The target was a PadR family transcriptional regulator from Eubacteriales.

Target sequence: MKVDKSLITGSTTMLVLSLLKDGDKYGYEMIKELEKKSDETFSLKEGTLYPILHGLEVDGMVESYSKESEMGRKRKYYRLTKKGLRLLEEKKEEWNLFASKVNKVLGGSGYALA

Starting antibody Fv, numbered sequentially along each chain: VH: QVQLQESGAEVMKPGASVKISCKATGYTLANYYMEWVKQRPGHGLEWIGEIYLKSDYIYYNEKFKGKATFTADTSSNTAYMQLSSLTSEDSAVYYCARYYLAIDYWGQGTTLTVSS VL: DIELTQSPATLSVTPGDSVSLSCRASQSIDDDLHWYQQKSHESPRLLIKYATRLQSGIPSRFSGSGSGTDFTLSINSVETEDFGMYFCQQDDSHIATFGGGTKLEIK

Modelled complex:
């Protein structure tokens, strides 16, 4: 089942931060890990990812550094800062509130009406 | 139940080194920042620094660079702080503490006495 | 380094009184200010995070307010178990710093 992109857009920053909570990653890893964790439901492109990472870095929510990957190539890794961890938790709280209220308006059951 | 259990009190001579352990139970140590804090009567609480194993990240307060060294052992879920070249100024209670949005859990403290 | 100045140094009260403890930062730290209680011979305990957010398990008689440079911890109707030291702490920079503390003692 494919989710409309307009429903995904509001959560992209939260998802990027969540990927970094599990450990430092470079951009390609984040793209692949999101695809894997979402059973291919979410697809994150470089043109979307890197502007988000840049904004997060400017705001102090992530930090970048150069490190050799396991394959010996020098990669730009990102680390979630303490401020970034706070932002992630706030985004999750906001999402849970939003989803709860949407479901309440829709009737609040897992039950479809004929 | 999150708990941090520090090693017992130490009495040391000047110039020696000591290693304080902090065993975490109820959570995986590698997934959270670990803070180290010094407390002396009349000097309040001083932040020594932090370690975050997920990113091989260690940061020392400038005042403690060369004095304190942080390590950890993920297999035993235990963090360590070594204090070198001990002086009487190092006599204090030392805490390990977990950070999650704030410092939410503290060890019981390790009393270090450095006597000549 | 960001200095935190707590006042008063000692506050003597009778159980049932309501009190306010002050913490002032040497520069703006937005809301990155946390409050801890330390009773005699115990480790610190987190009371308030981010100036106003009560930590889980802490009685509702504790509250925090302020932002920027001026912060207040309030205790409504002090109980006998509340006597001890209170510290503020900031982590708006890479270097955390603590205030000097306020001793809350029985009159």
């Amino acid at each position: 089942m494919k989710v409309d992109k307009s429903l995904i857009t509001g959560s992209t920053t939260m998802l990027v931060l969540s990927l970094l909570k599990d450990g430092d990653k470079y951009g390609y890893e984040m793209i692949k890990e999101l695809e894997k964790k979402s059973d291919e439901t979410f697809s994150l492109k470089e043109g979307t990812l890197y502007p988000i990472l840049h904004g997060l870095e400017v705001d102090g929510m992530v930090e970048s550094y150069s490190k050799e990957s396991e394959m010996g190539r020098k990669r730009k890794y990102y680390r979630l800062t303490k401020k970034g961890l706070r932002l992630l938790e706030e985004k999750k709280e906001e999402w849970n509130l939003f989803a709860s209220k949407v479901n309440k308006v829709l009737g609040g059951s897992g039950y479809a009406l004929a | 139940q999150v708990q941090l259990q520090e090693s017992g009190a130490e009495v040391m001579k000047p110039g020696a080194s000591v290693k304080i352990s902090c065993k975490a139970t109820g959570y995986t140590l590698a997934n959270y920042y670990m803070e180290w804090v010094k407390q002396r009567p009349g000097h309040g609480l001083e932040w020594i620094g932090e370690i975050y194993l997920k990113s091989d990240y260690i940061y020392y307060n400038e005042k403690f660079k060369g004095k304190a060294t942080f390590t950890a052992d993920t297999s035993s879920n235990t963090a360590y702080m070594q204090l070198s070249s001990l002086t009487s100024e190092d006599s204090a209670v030392y805490y390990c503490a977990r950070y999650y949005l704030a410092i939410d859990y503290w060890g019981q403290g390790t009393t270090l006495t450095v006597s000549s | 380094d960001i200095e935190l100045t707590q006042s008063p140094a000692t506050l003597s009260v009778t159980p049932g009184d309501s009190v306010s403890l002050s913490c002032r930062a040497s520069q703006s730290i937005d809301d990155d200010l946390h409050w801890y209680q330390q009773k005699s011979h115990e480790s610190p305990r987190l009371l308030i995070k981010y100036a106003t957010r009560l930590q889980s398990g802490i009685p509702s008689r504790f509250s925090g307010s302020g932002s920027g440079t001026d912060f207040t911890l309030s205790i409504n109707s002090v109980e006998t178990e509340d006597f001890g030291m209170y510290f503020c702490q900031q982590d708006d920079s890479h270097i955390a710093t603590f205030g000097g503390g306020t001793k809350l003692e029985i009159k």

All structures and binding effects here came from computation, and none was measured.

## Design 1: heavy position 55

Swapping S to A at heavy position 55 weakened the modelled interaction relative to the starting design, which was the initial reference. The serine, in CDR-H2, rested against target R79, whereas alanine only grazed target D24, Y65 and R79. Alanine is serine without its hydroxyl, so that small polar group probably mattered in these charged surroundings.

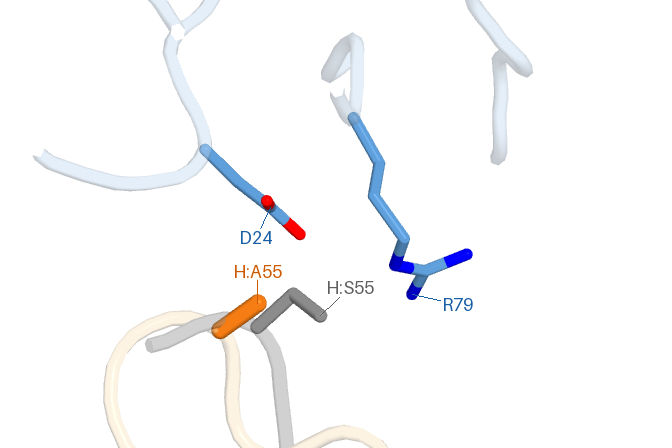
S to A at heavy position 55 near target D24 and R79, with the old side chain gray, the new one orange and target residues blue. Only one of the repeated predictions is pictured each time, with dashes for its possible hydrogen bonds; a bond that most other predictions lack is treated as absent in the text.

## Design 2: heavy position 55

With S to R at heavy position 55, the design came out behind in the prediction. Arginine hydrogen-bonded to the backbone of target K21 and L80 and lay against L80. However, heavy Y33 lost its own bond to that L80 backbone, heavy Y57 left target R79, and light H94 lost its hydrogen bond to target E63. The long side chain seemed to make its contacts at the expense of existing ones.

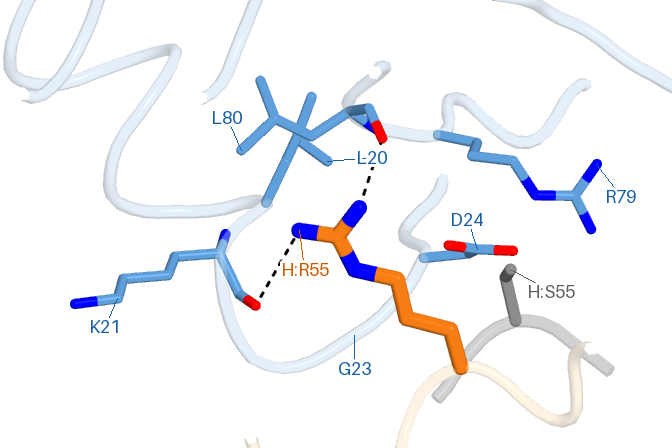
S to R at heavy position 55, with target K21, R79 and L80 among the residues shown.

## Design 3: light position 92

D to E at light position 92 was predicted to be neutral. The CDR-L3 aspartate had both a salt bridge and a backbone hydrogen bond with target K83. The longer glutamate kept only the salt bridge, at no apparent cost, and the reference stayed as it was.

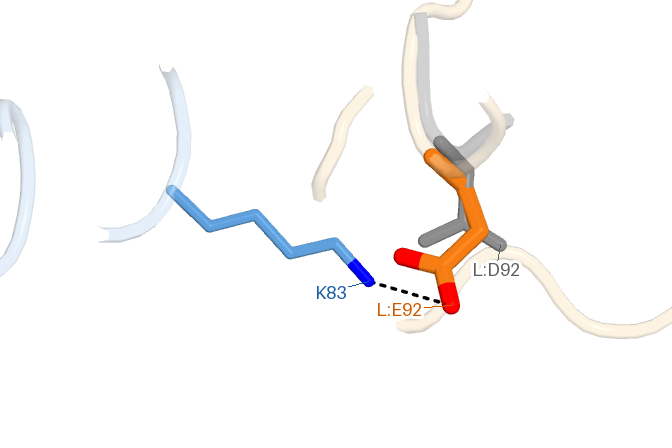
D to E at light position 92, beside target K83.

## Design 4: light position 53

Changing R to I at light position 53 left the modelled interaction about the same. This CDR-L2 arginine formed a salt bridge with target E90 but also sat near the positive charge of target R86. Isoleucine made no lasting contact, so an attraction and a repulsion may have disappeared together. The swap was not kept.

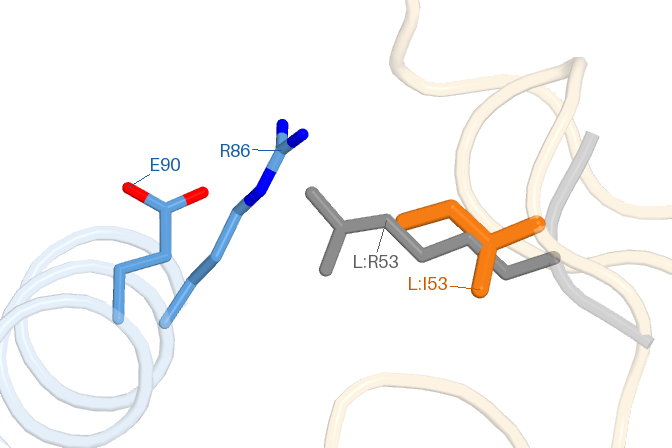
R to I at light position 53, with target R86 and E90.

## Design 5: heavy position 55

After S to F at heavy position 55, the modelled interface deteriorated sharply. Phenylalanine lay against target G23 and D24 in place of serine's contact with R79. A bulky, nonpolar ring was probably a poor match for that polar loop, although the contacts alone did not explain the size of the drop.

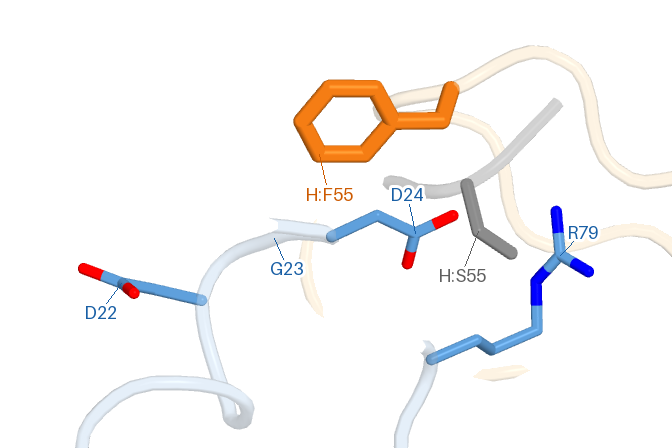
S to F at heavy position 55, near target D22, G23, D24 and R79.

## Design 6: light position 92

D to I at light position 92 came out level with the reference in the prediction. Isoleucine only brushed target K83, giving up both the salt bridge and the backbone hydrogen bond. Together with the glutamate result, this suggested that the charge pair added little net benefit, as often happens when water competes for both partners. Aspartate stayed.

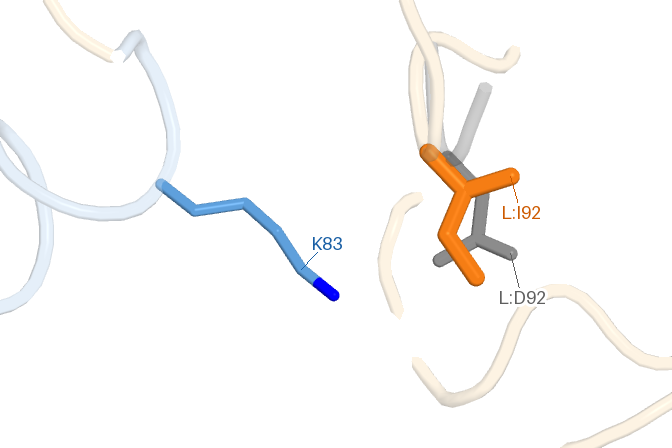
D to I at light position 92, next to target K83.

## Design 7: light position 50

The predicted effect of Y to E at light position 50 was negative. Both side chains leaned on target R86 from CDR-L2, but glutamate brought a negative charge close to target E90. Heavy Y100 and L101 also lost contact with target L85.

In exchange, heavy Y33 reached target T81 and L85, and light R53 moved clear of target R86 and paired with target E93. Those gains apparently did not offset the new repulsion and lost packing.

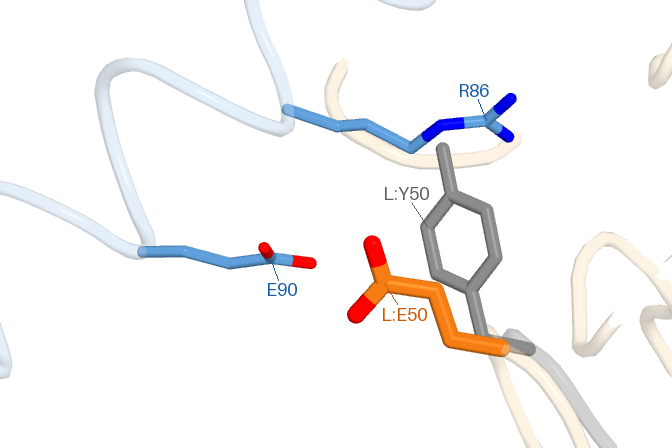
Y to E at light position 50, with target R86 and E90.

## Design 8: heavy position 101

L to V at heavy position 101 was predicted to be deleterious. The CDR-H3 leucine spanned L85, R86 and E89 on a target helix, while the shorter valine reached only R86 and E89. Heavy Y100 also came away from target L85, though heavy Y33 picked that residue up. Leucine's extra reach probably helped seat the loop on the helix.

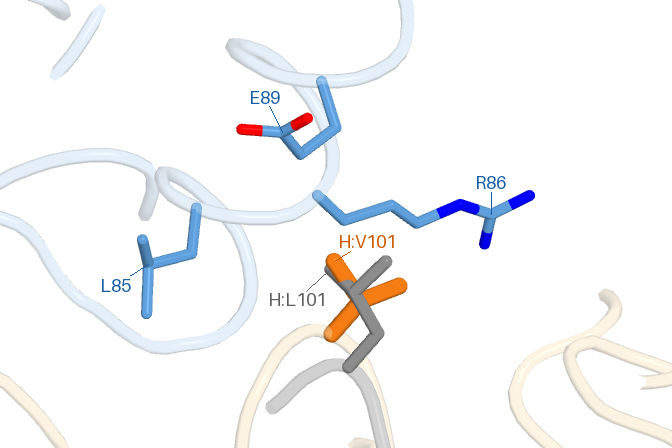
L to V at heavy position 101, alongside target L85, R86 and E89.

## Design 9: light position 32

Swapping D to E at light position 32 made little difference to the modelled interface. The CDR-L1 aspartate formed a salt bridge with target R86, and glutamate bridged to both K83 and R86. The added pairing may have been offset by the cost of ordering a more flexible side chain. The reference was unchanged.

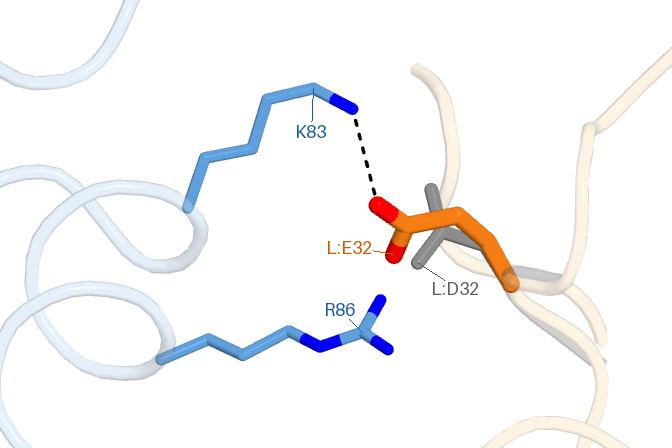
D to E at light position 32, with target K83 and R86.

## Design 10: heavy position 50

The modelled interaction got weaker with E to P at heavy position 50. This CDR-H2 glutamate had joined heavy E35 in forming salt bridges to target K82, and proline made no stable contact with the target. Losing the charge pair was the simplest explanation, but proline also restricts the backbone, and this swap could not separate the two effects.

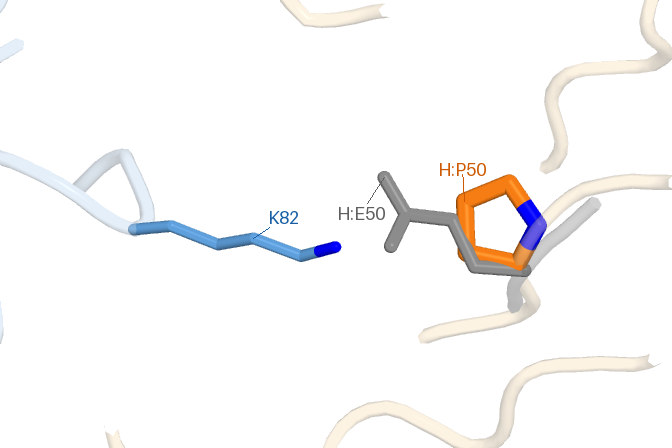
E to P at heavy position 50, near target K82.

## Design 11: light position 32

With D to Y at light position 32, the design came out ahead in the prediction. The salt bridge to target R86 disappeared, and tyrosine settled against target K83. Lysine has a long hydrocarbon stem that can support an aromatic ring, and light D31 remained available to pair with target R86. Since glutamate's extra salt bridge had been neutral, packing seemed more useful here than charge. This design became the reference.

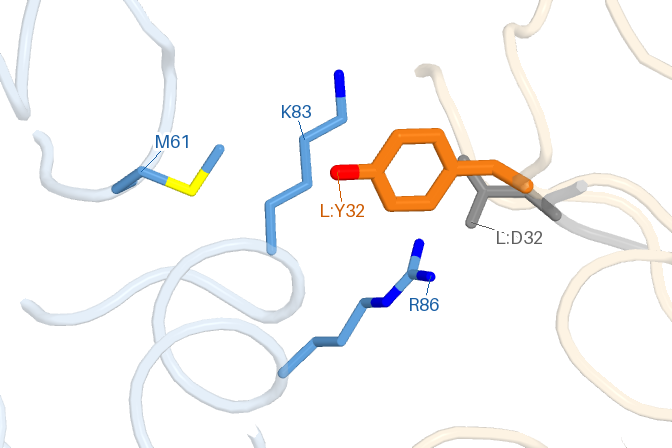
D to Y at light position 32, with target M61, K83 and R86.

## Design 12: heavy position 101

L to R at heavy position 101, made with light Y32 in place, had a negative predicted effect. Arginine traded leucine's packing against target R86 and E89 for a salt bridge to target E93. New contacts from heavy Y33 to target T81 and from light Y32 to target R86 did not make up the difference. As with valine, the likely problem was losing leucine's fit against the helix.

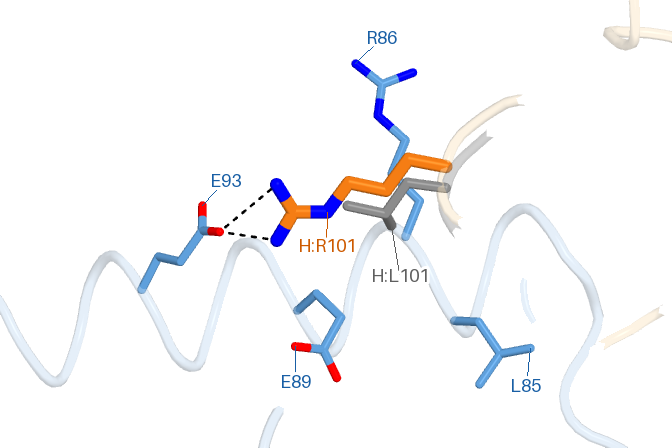
L to R at heavy position 101, near target L85, R86, E89 and E93.

## Design 13: heavy position 99

After Y to W at heavy position 99, the modelled interface improved. Tyrosine in this CDR-H3 position had touched target K82, while the larger tryptophan covered both K82 and L85. Heavy Y33 lost its hydrogen bond to the backbone of target L80, but the broader nonpolar contact apparently outweighed that. The swap was carried forward with light Y32 as the new reference.

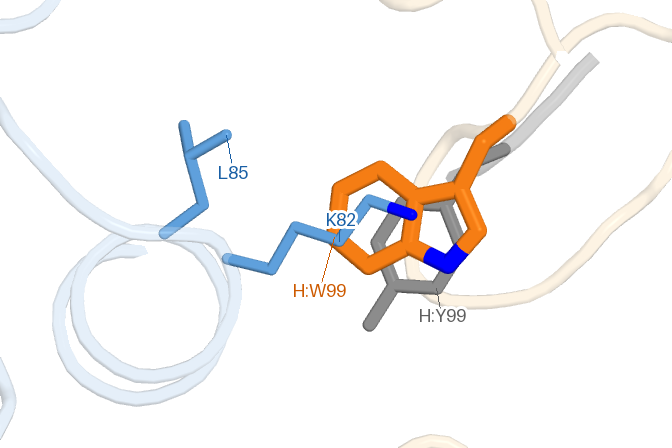
Y to W at heavy position 99, beside target K82 and L85.

## Design 14: light position 53

The predicted effect of R to K at light position 53 was negligible. Lysine stayed near the like charge of target R86 without keeping the salt bridge to E90, and heavy Y100 lost a hydrogen bond it made to target K21 in the current reference. Cancelling charges could not explain this result, so position 53 more likely just contributed little. Arginine was retained.

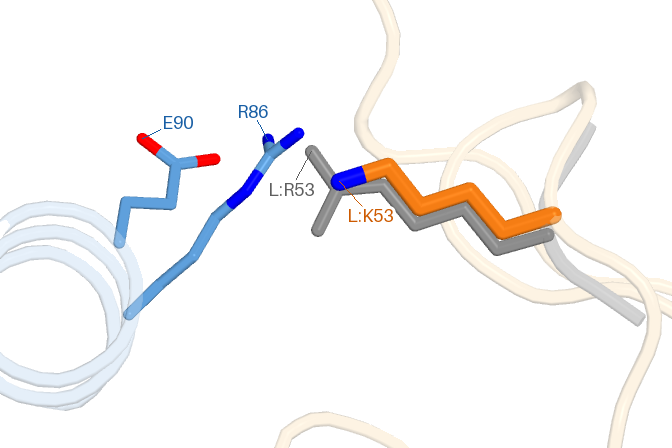
R to K at light position 53, with target R86 and E90.

## Design 15: heavy position 100

Y to F at heavy position 100 was predicted to be neutral. Removing the hydroxyl from this CDR-H3 residue eliminated hydrogen bonds to target K21 and E89, while the ring still lay against E89. Those bonds therefore seemed dispensable, though no swap tested the ring itself. The reference kept its tyrosine.

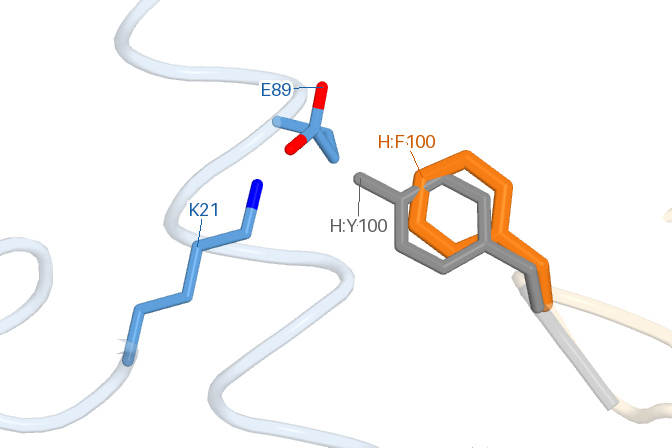
Y to F at heavy position 100, near target K21 and E89.

## Design 16: heavy position 57

Changing Y to E at heavy position 57 weakened the modelled interaction. Both residues contacted target R79 from CDR-H2, but glutamate formed no salt bridge despite its opposite charge. An aromatic ring offers arginine a broad, flat surface, which probably suited this spot better than a carboxylate did.

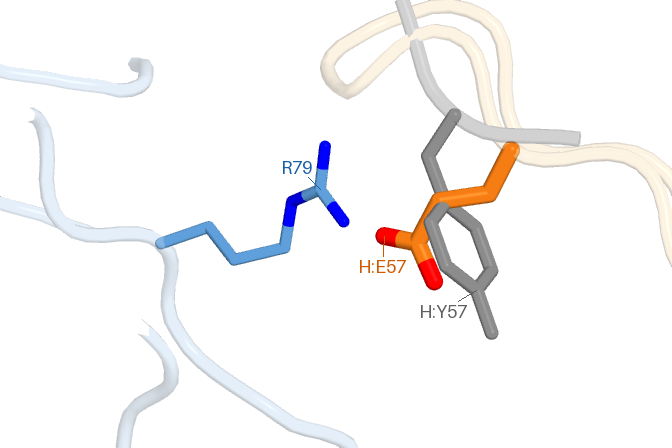
Y to E at heavy position 57, next to target R79.

## Design 17: heavy position 55

S to K at heavy position 55 came out behind in the prediction. In this reference, serine hydrogen-bonded to target D24 as well as touching R79, whereas lysine only skimmed target L20, K21 and L80. Heavy Y57 lost target R79 and heavy Y100 lost its bond to target K21, although heavy Y100 and L101 gained contact with target L85. Like arginine, lysine appeared too long to fit without disturbing its neighbours.

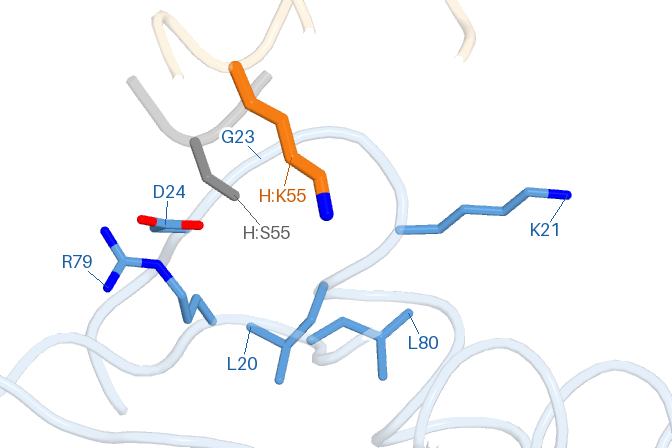
S to K at heavy position 55, with target L20, K21, D24, R79 and L80 among the residues shown.

## The final design and what the predictions favored

The best design overall was design 13: VH: QVQLQESGAEVMKPGASVKISCKATGYTLANYYMEWVKQRPGHGLEWIGEIYLKSDYIYYNEKFKGKATFTADTSSNTAYMQLSSLTSEDSAVYYCARWYLAIDYWGQGTTLTVSS VL: DIELTQSPATLSVTPGDSVSLSCRASQSIDDYLHWYQQKSHESPRLLIKYATRLQSGIPSRFSGSGSGTDFTLSINSVETEDFGMYFCQQDDSHIATFGGGTKLEIK

It combined D to Y at light position 32 with Y to W at heavy position 99. It came out far ahead of the start in the prediction, and its interface was modelled with confidence.

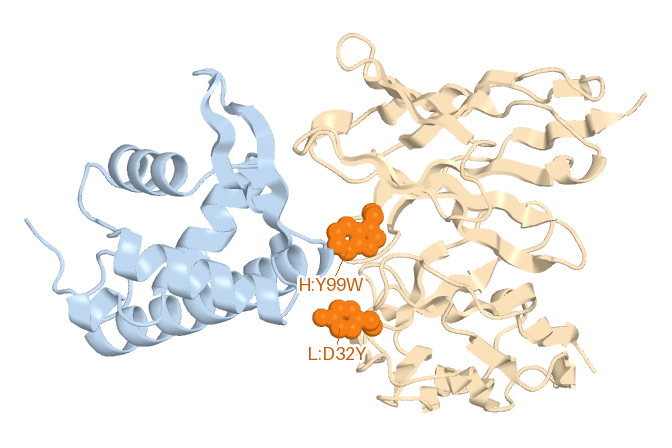
The whole final complex, with the target pale blue, the binder pale orange and the side chains that differ from the start as orange spheres.

The predictions favored aromatic and nonpolar packing along the target helix bearing K82, K83, L85, R86 and E89. That meant tryptophan at heavy 99, leucine at heavy 101 and tyrosines at light 32 and 50. They also favored keeping the acid at heavy 50 opposite target K82. Heavy Y33, heavy E35 and light D31 contacted the same helix but were never varied. Beside target R79, the preferred arrangement was a small, polar serine at heavy 55 and an aromatic ring at heavy 57.

Light 53, light 92 and the hydroxyl of heavy Y100 tolerated the swaps tried, and extra salt bridges did not by themselves strengthen predicted binding. The changes to avoid, by these predictions, were enlarging heavy S55 or removing its hydroxyl, shortening or charging heavy L101, putting proline at heavy 50, and replacing the tyrosines at heavy 57 or light 50 with glutamate.